# Changing a nanobody against dTTP/UTP pyrophosphatase

Target, dTTP/UTP pyrophosphatase from the Terrabacteria group: MLILASSSPRRQLLLKKVVEDFSIRVPDYDERSLHLPPESLALEESKMKAYAVFSLHPQDEVLACDTTVVLKGEVLGKPKSEEDAIAMLLRESGQWQTVLSGYTYLRKGKEISRTVATKVLFNPLSEEQIREYVATKKPLDKAGAYGIQDDYPLIASIQGSFDNVMGLPTEALIKHVKPFLRTK

Starting nanobody, numbered sequentially along its chain: QVQLVESGGGLVQAGGSLRLSCAASGFDASRSVEGWYRQAPGKEREFVAAIIVRVGYTYYADSVKGRFTISRDNAKNTVYLQMNSLKPEDTAVYYCAVIQLSSGEDGELELYWGQGTQVTVSS

Co-folded model of the target and the binder:
């Protein structure tokens, strides 16, 4: 049985594009306990989540994922407040950024761990537009203070995977993980 | 060859303490998860505690949180389990375990077990 090591509803929904059946286990792991360079953080966080769940279920298959937003070398986490979200979005306005997802698949005898990058260009946004979006409360639980699926005209261009920006790089999983899944 | 040698088991009264040791060799400790599992008679082997060696991150089964502490002496390649406030339900054979992680994006993941050390907690 494949276990998704995530509490994210978006990842649960997206994983159905890859497999029909899986179970959920929330990792006993203090998220963001790592202090790593932006380019490796998402990958290492995905490993930590996967290891925590696999230790409890070493006879199962485990998939974990972590997604970070990187703007000009800085990781943008979840905003701490509405004002923090506004400040993040002002910095992101009109700028290219990179969304990095790390994913880790574990089973007895196999480990796959990879990074997927997607570049995202923000529309130029006025402070009024940003405050209006933040008032919806939708950005407050998301890295970079935004969700590409939030039906607000934040994004001008994407180079890569839309699903990766949503939190799970389903195309990469179909290509690199699905061939190794146990069919039973 | 991976070798895991447990020591420190024994008989202790409820409320007491024991410290288990696992001397570990023959693997790349910088890419390992090392830990402890236990098995009571007639029960399945269960997770107790682990440490992700490269970063020093520790995690525990709910049944032992606050009572047990895992630690590692990197110079000696030795993993410890400090068991405090022991209860009769902690009675089991305790196994040292190593998960050897791969060095790259794709690789093999290996799980190794020690021979076990008996812990008996009397009421």
């Amino acid at each position: 049985m494949l276990i998704l090591a995530s509490s994210s509803p978006r990842r649960q929904l997206l994983l159905k594009k890859v497999v029909e059946d899986f179970s959920i286990r929330v990792p006993d792991y203090d998220e963001r306990s790592l202090h790593l360079p932006p380019e490796s953080l998402a990958l290492e966080e995905s490993k930590m989540k996967a290891y925590a769940v696999f230790s409890l279920h070493p006879q199962d298959e485990v998939l974990a994922c972590d997604t970070t937003v990187v703007l000009k070398g800085e990781v943008l986490g979840k905003p701490k407040s509405e004002e923090d979200a506004i400040a993040m979005l002002l910095r992101e306005s009109g700028q290219w950024q990179t969304v990095l997802s790390g994913y880790t698949y574990l089973r007895k005898g196999k480990e796959i761990s990879r990074t997927v990058a997607t570049k995202v260009l923000f529309n130029p946004l006025s402070e009024e537009q940003i405050r209006e979006y933040v008032a919806t409360k939708k950005p407050l639980d998301k890295a970079g203070a935004y969700g590409i699926q939030d039906d607000y005209p934040l994004i001008a261009s994407i180079q890569g995977s839309f699903d990766n920006v949503m939190g799970l790089p389903t195309e990469a999983l179909i290509k690199h993980v699905k061939p190794f899944l146990r069919t039973k | 060859q991976v070798q895991l040698v447990e020591s420190g088991g024994g008989l202790v009264q409820a409320g007491g303490s024991l410290r288990l040791s696992c001397a570990a060799s023959g693997f790349d400790a910088s890419r390992s998860v090392e830990g402890w599992y236990r098995q009571a008679p007639g029960k399945e082997r269960e997770f107790v505690a682990a440490i992700i060696v490269r970063v020093g991150y520790t995690y525990y089964a709910d049944s032992v949180k606050g009572r047990f502490t895992i630690s590692r002496d990197n110079a000696k390649n030795t993993v410890y389990l400090q068991m405090n406030s022991l209860k009769p339900e902690d009675t089991a054979v305790y196994y040292c375990a190593v998960i050897q992680l791969s060095s790259g994006e794709d690789g093999e993941l290996e799980l190794y077990w020690g021979q076990g050390t008996q812990v008996t907690v009397s009421s």

Every structure and outcome here reflects a computer model's view of the interface, and none is a laboratory measurement.

## D106E and G107T

Problem: In the binder's CDR3, Asp106 forms a salt bridge with target Arg114, and Gly107 makes a backbone hydrogen bond with target Glu111. Are D106E and G107T predicted to harm or help the complex?

Solution: They harm it greatly, and the starting design remains the parent sequence. No reliable pose emerges. Branched threonine may disturb the backbone pairing, though this design cannot separate the two changes.

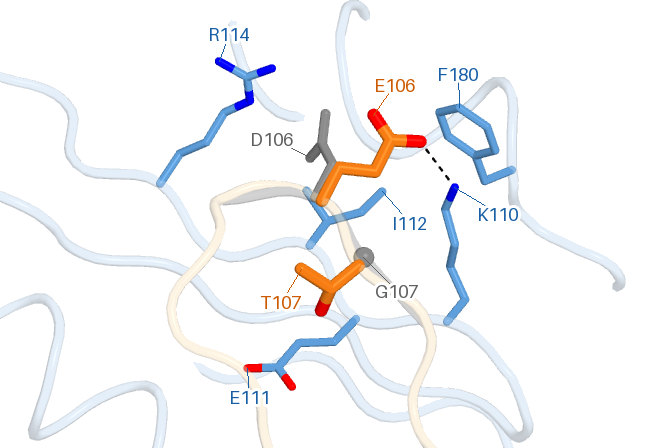
D106E and G107T near target Glu111 and Arg114, with old side chains gray, new ones orange and target residues blue. The close-ups each come from a single predicted structure, whose polar contacts are dashed; the text counts only contacts that most of the models share.

## V55I and L101Y

Problem: Binder Val55 (CDR2) rests against target Leu34 and Met48, and binder Leu101 (CDR3) against target Tyr51. Do V55I and L101Y compromise predicted binding?

Solution: No, they improve it, and both are kept. Ile55 touches target Met48, while Tyr101 stays against target Tyr51. Larger side chains may cover this helix better, although neither gains a partner.

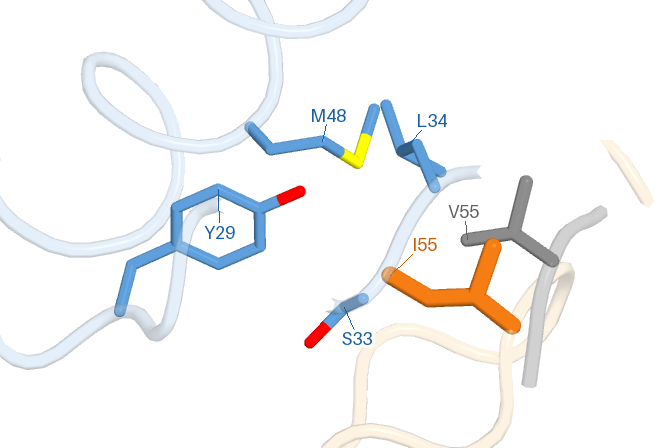
V55I near target Leu34 and Met48.

## R54Y, Y59I, S103Y and E105S

Problem: Binder Arg54 and Glu105 form salt bridges with target Glu44 and Arg114, respectively. Binder Tyr59 (CDR2) covers target Ala52, Ser55 and Leu56, hydrogen-bonding to the serine, while binder Ser103 grazes target Lys47. Do R54Y, Y59I, S103Y and E105S make a better predicted binder?

Solution: No, a worse one, so the parent sequence stands. Both salt bridges vanish, Ile59 reaches only target Ala52, and Tyr103 finds no lasting partner. Lost charge pairing and thinner packing probably share the blame.

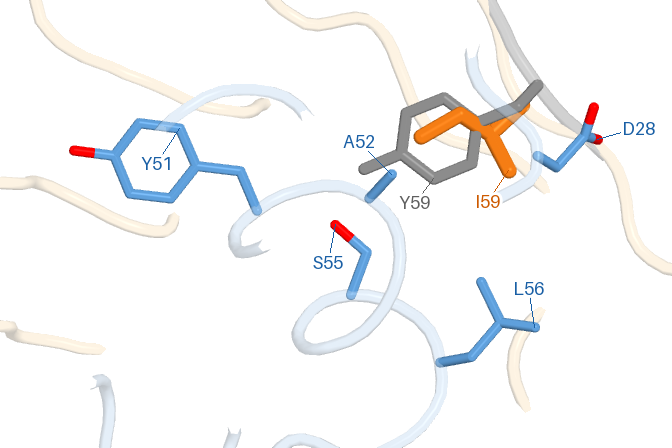
Y59I near target Ala52, Ser55 and Leu56.

## I55E and L109R

Problem: Binder Ile55 touches target Met48. Binder Leu109 (CDR3) lies against target Phe54, Leu106 and Arg107 and pairs backbones with target Gly109. Do I55E and L109R push expected affinity up or down?

Solution: Far down, and neither is kept. The binder cannot be placed with confidence, plausibly because both changes put charges against hydrophobic surfaces.

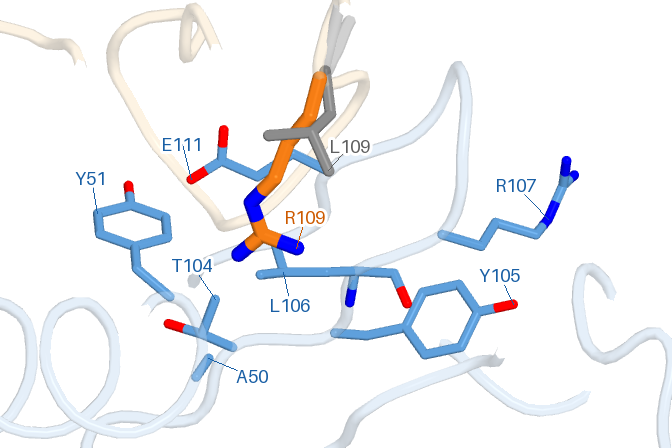
L109R laid onto the parent sequence's pose, near target Tyr51, Leu106 and Arg107.

## Y59R, D106T and L109I

Problem: Binder Tyr59 covers the target helix around Ser55, binder Asp106 pairs with target Arg114, and binder Leu109 meets target Phe54 and Leu106. Say whether Y59R, D106T and L109I raise predicted binding.

Solution: They don't; they lower it sharply and are dropped. The pose is uncertain, but losing both an aromatic ring and an acidic partner for arginine is a plausible cause.

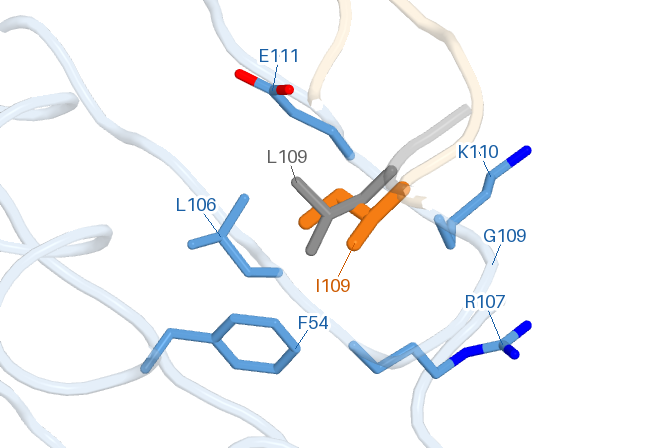
L109I near target Phe54 and Leu106.

## Y59R, S102D, S103A and E108G

Problem: Binder Tyr59 hydrogen-bonds to target Ser55, as the backbone of binder Ser102 does to target Glu111. Binder Ser103 and Glu108 skim target Lys47 and Gly109, respectively. How do Y59R, S102D, S103A and E108G look for binding?

Solution: Poor; predicted binding deteriorates badly, and the parent sequence stays. There is no dependable pose. Asp102 may repel target Glu111, and Y59R again accompanies a large loss without being tested alone.

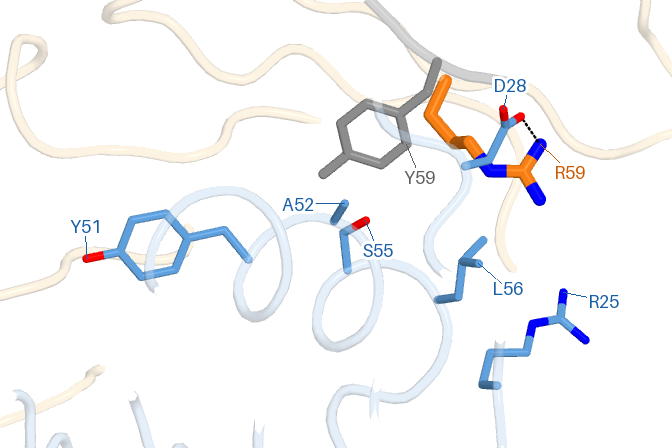
Y59R near target Asp28, Ala52 and Ser55.

## R54F, Y57N, Y101R and D106N

Problem: Binder Arg54 and Asp106 pair with target Glu44 and Arg114. Binder Tyr57 (CDR2) lies on target Tyr29 and hydrogen-bonds to the backbone on either side, while binder Tyr101 meets target Tyr51. Are R54F, Y57N, Y101R and D106N harmful or helpful to the modelled complex?

Solution: Very harmful, and all are discarded. No trustworthy arrangement remains, probably because two salt bridges and two aromatic contacts go at once.

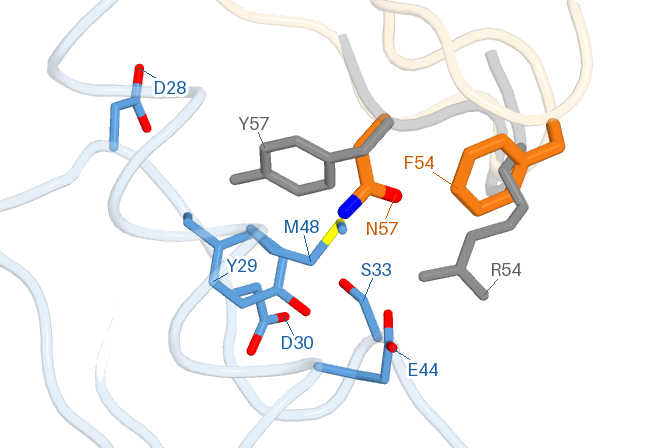
Y57N and R54F laid onto the parent sequence's pose, near target Tyr29, Glu44 and Met48.

## D106E

Problem: Binder Asp106 forms a salt bridge with Arg114 on a target strand. Does D106E alone compromise predicted binding relative to the parent sequence?

Solution: No, it's an improvement, and it carries forward. Glu106 lies against target Lys110 and forms a salt bridge with it. The extra methylene probably helps the acid reach this lysine. In hindsight, G107T is the likelier culprit in the first design.

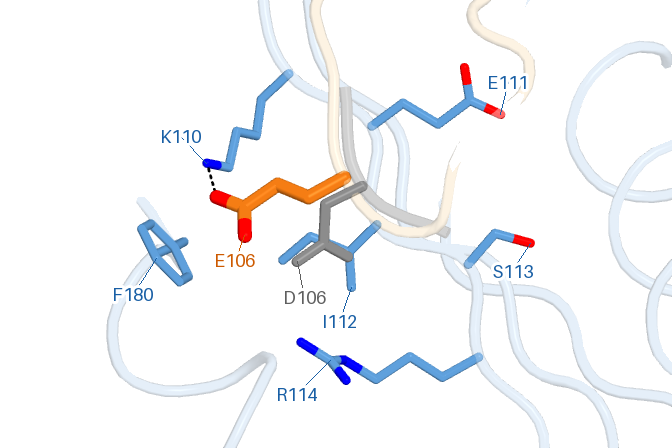
D106E near target Lys110 and Arg114.

## Y57Q, Y59N, S103D and G107R

Problem: Binder Tyr57 holds the target loop from Asp28 to Asp30, and binder Tyr59 the target helix around Ser55. Binder Ser103 brushes target Lys47, and binder Gly107 pairs with target Glu111. Do Y57Q, Y59N, S103D and G107R make a better predicted binder?

Solution: No, a much worse one, and none is kept. Gln57 and Arg107 preserve the hydrogen bonds to the target backbone, and Asp103 stays marginal. Asn59 touches only target Asp28, however, and binder Ile52 and Ile55 leave target Met48. CDR2's looser hold on the helix may explain the fall.

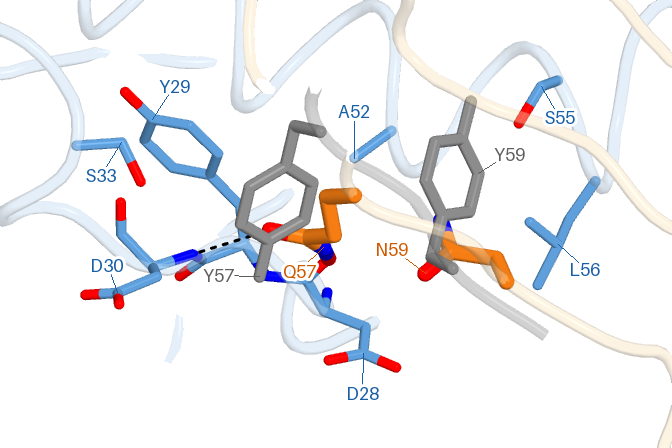
Y57Q and Y59N near target Asp28, Tyr29 and Ser55.

## Y57D, I99V, L109I and L111I

Problem: Binder Tyr57 grips the target loop around Tyr29. In CDR3, Ile99 touches target Phe54 and Ser55, Leu109 target Phe54 and Leu106, and Leu111 target Pro58. Would you expect Y57D, I99V, L109I and L111I to push affinity up or down?

Solution: Steeply down in the prediction, so the parent sequence holds. Asp57 loses the loop hydrogen bonds, while Val99 and Ile111 make no lasting contact. Ile109 still packs but loses the backbone bond to target Gly109, and binder Tyr59 leaves target Ser55. The shorter side chains at 57 and 99 probably lack reach.

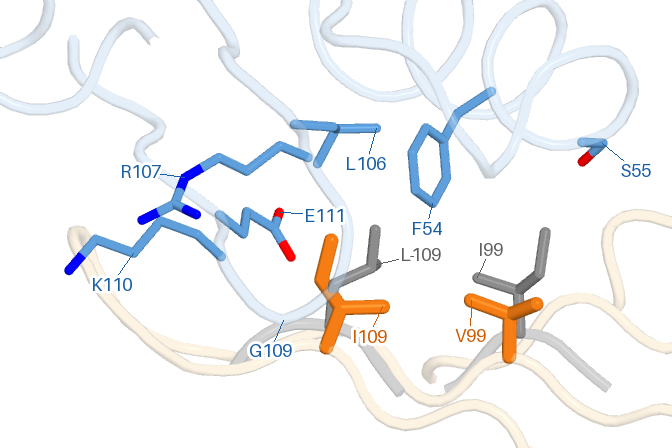
L109I and I99V near target Phe54, Ser55 and Leu106.

## S30D, Y101F and S103T

Problem: Binder Ser30 (CDR1) has no regular partner, binder Tyr101 leans on target Tyr51, and binder Ser103 grazes target Lys47. How do S30D, Y101F and S103T look for binding?

Solution: Unremarkable, with predicted binding about unchanged, and the parent sequence is retained. Phe101 adds contacts with target Leu106 and Glu111, while Asp30 and Thr103 engage nothing consistently. The added contacts bring no evident net gain.

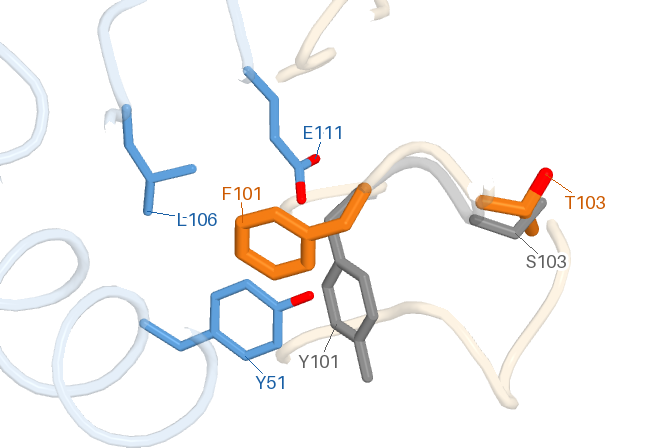
Y101F and S103T with target Tyr51, Leu106 and Glu111.

## Y101F, E110N and L111I

Problem: Binder Tyr101 touches target Tyr51, binder Glu110 has no stable contact, and binder Leu111 meets target Pro58. Say whether Y101F, E110N and L111I raise predicted binding.

Solution: They do, and all join the parent sequence. Phe101 again reaches target Tyr51, Leu106 and Glu111, Asn110 stays free, and Ile111 shifts onto target Phe54. Better hydrophobic packing or the removed charge may help. Neither is isolated, and Ile111 makes no such contact in its earlier appearance, so context seems to matter.

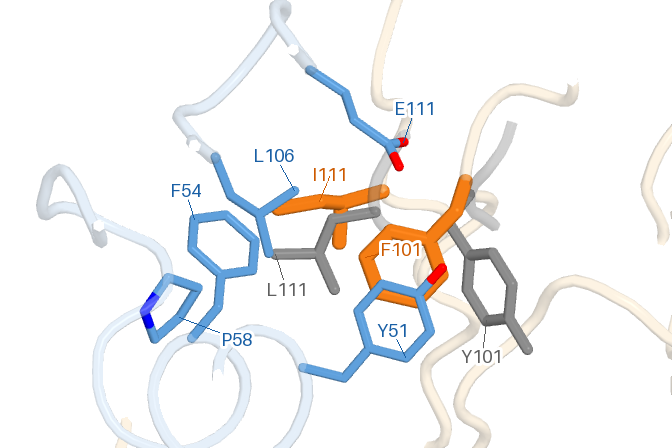
Y101F and L111I near target Tyr51, Phe54 and Pro58.

## R54N, Y59F and F101V

Problem: Binder Arg54 pairs with target Glu44. Binder Tyr59 hydrogen-bonds to target Ser55 and the backbone of target Tyr51, and binder Phe101 spans target Tyr51, Leu106 and Glu111. Are R54N, Y59F and F101V predicted to be harmful or helpful?

Solution: Severely harmful, and none is adopted. Asn54 loses the salt bridge, Phe59 packs without hydrogen bonds, and Val101 no longer reaches target Leu106. The missing charge, hydroxyl and bulk may all contribute.

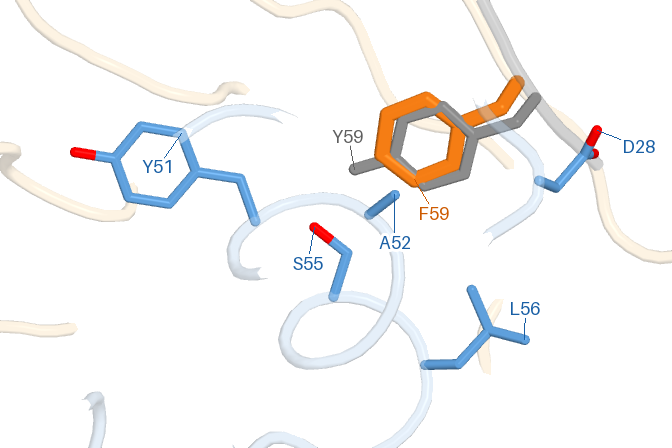
Y59F near target Tyr51 and Ser55.

## Y59F and L109F

Problem: Binder Tyr59 both covers and hydrogen-bonds to the target helix. Binder Leu109 nestles among target Phe54, Leu106 and Lys110, pairing backbones with target Gly109. Do Y59F and L109F compromise computed binding?

Solution: Yes, they do, and the parent sequence stays. Phe59 loses the hydrogen bonds and leaves target Ser55 and Leu56. Phe109 spreads along target Arg107 to Glu111 but gives up target Leu106 and the backbone bond. The hydroxyl and leucine's shape may both matter.

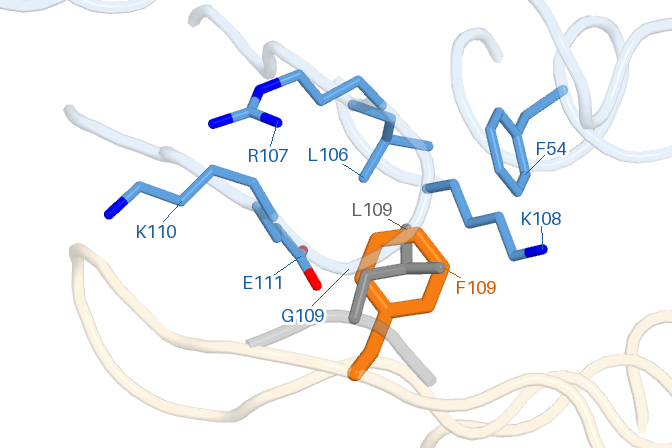
L109F near target Phe54, Leu106 and Gly109.

## S30D, G56R, Q100P and S103T

Problem: Binder Ser30 (CDR1), Gly56 (CDR2), Gln100 and Ser103 (both CDR3) make no consistent contact with the target. Do S30D, G56R, Q100P and S103T make a better predicted binder?

Solution: Yes, they do, and all are kept. Pro100 just brushes target Tyr51, and the others remain unengaged. Binder Arg31 replaces binder Arg54 as the partner of target Glu44, though it also nears the like-charged target Lys47. The contacts do not explain the gain; proline might stiffen CDR3 in a useful shape.

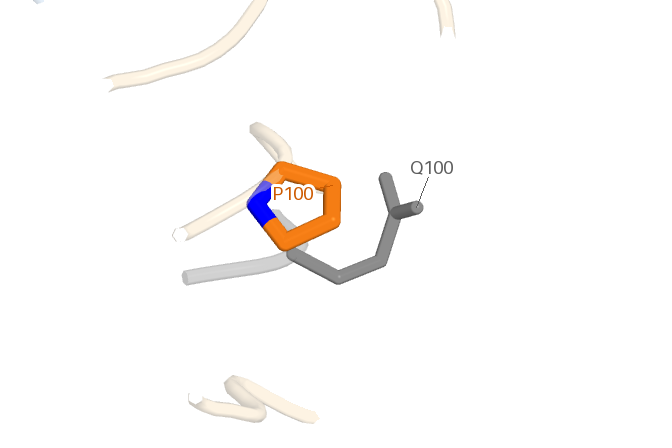
Q100P, with no target residue close enough to draw.

## What the target wants

The best design carries S30D, V55I, G56R, Q100P, L101F, S103T, D106E, E110N and L111I. It is predicted to bind far better than the start, with a confidently modelled interface.

Final sequence: QVQLVESGGGLVQAGGSLRLSCAASGFDADRSVEGWYRQAPGKEREFVAAIIVRIRYTYYADSVKGRFTISRDNAKNTVYLQMNSLKPEDTAVYYCAVIPFSTGEEGELNIYWGQGTQVTVSS

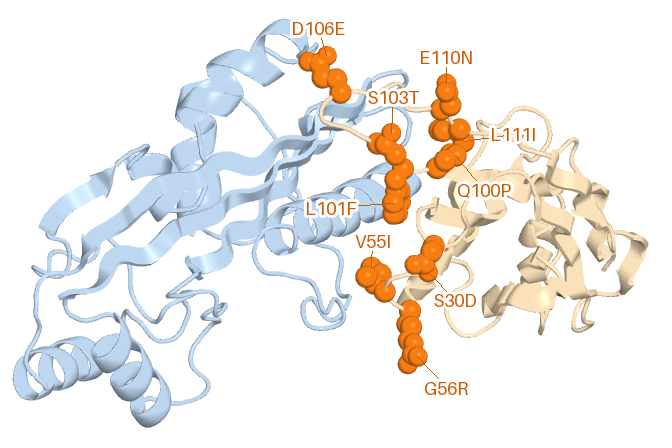
The final complex, with the target pale blue, the binder pale orange and side chains that differ from the start as orange spheres.

The predictions favor hydrophobic cover for target Met48, Tyr51, Phe54 and Leu106, supplied by binder Ile55, Ile99, Phe101, Leu109 and Ile111. They also favor tyrosines at binder positions 57 and 59, which combine packing with hydrogen bonds at target Asp28 and Ser55.

Binder Glu105, Gly107 and Leu109 pair backbones with target Ser113, Glu111 and Gly109. Glutamates at binder positions 105 and 106 suit target Arg114 and Lys110, and a binder arginine suits target Glu44.

Only D106E is tested alone, so the cautions are inferences. The predictions favor avoiding charges at binder positions 55 and 109, smaller side chains at 57, 59 and 99, and replacement of Tyr59, Gly107 or Leu109.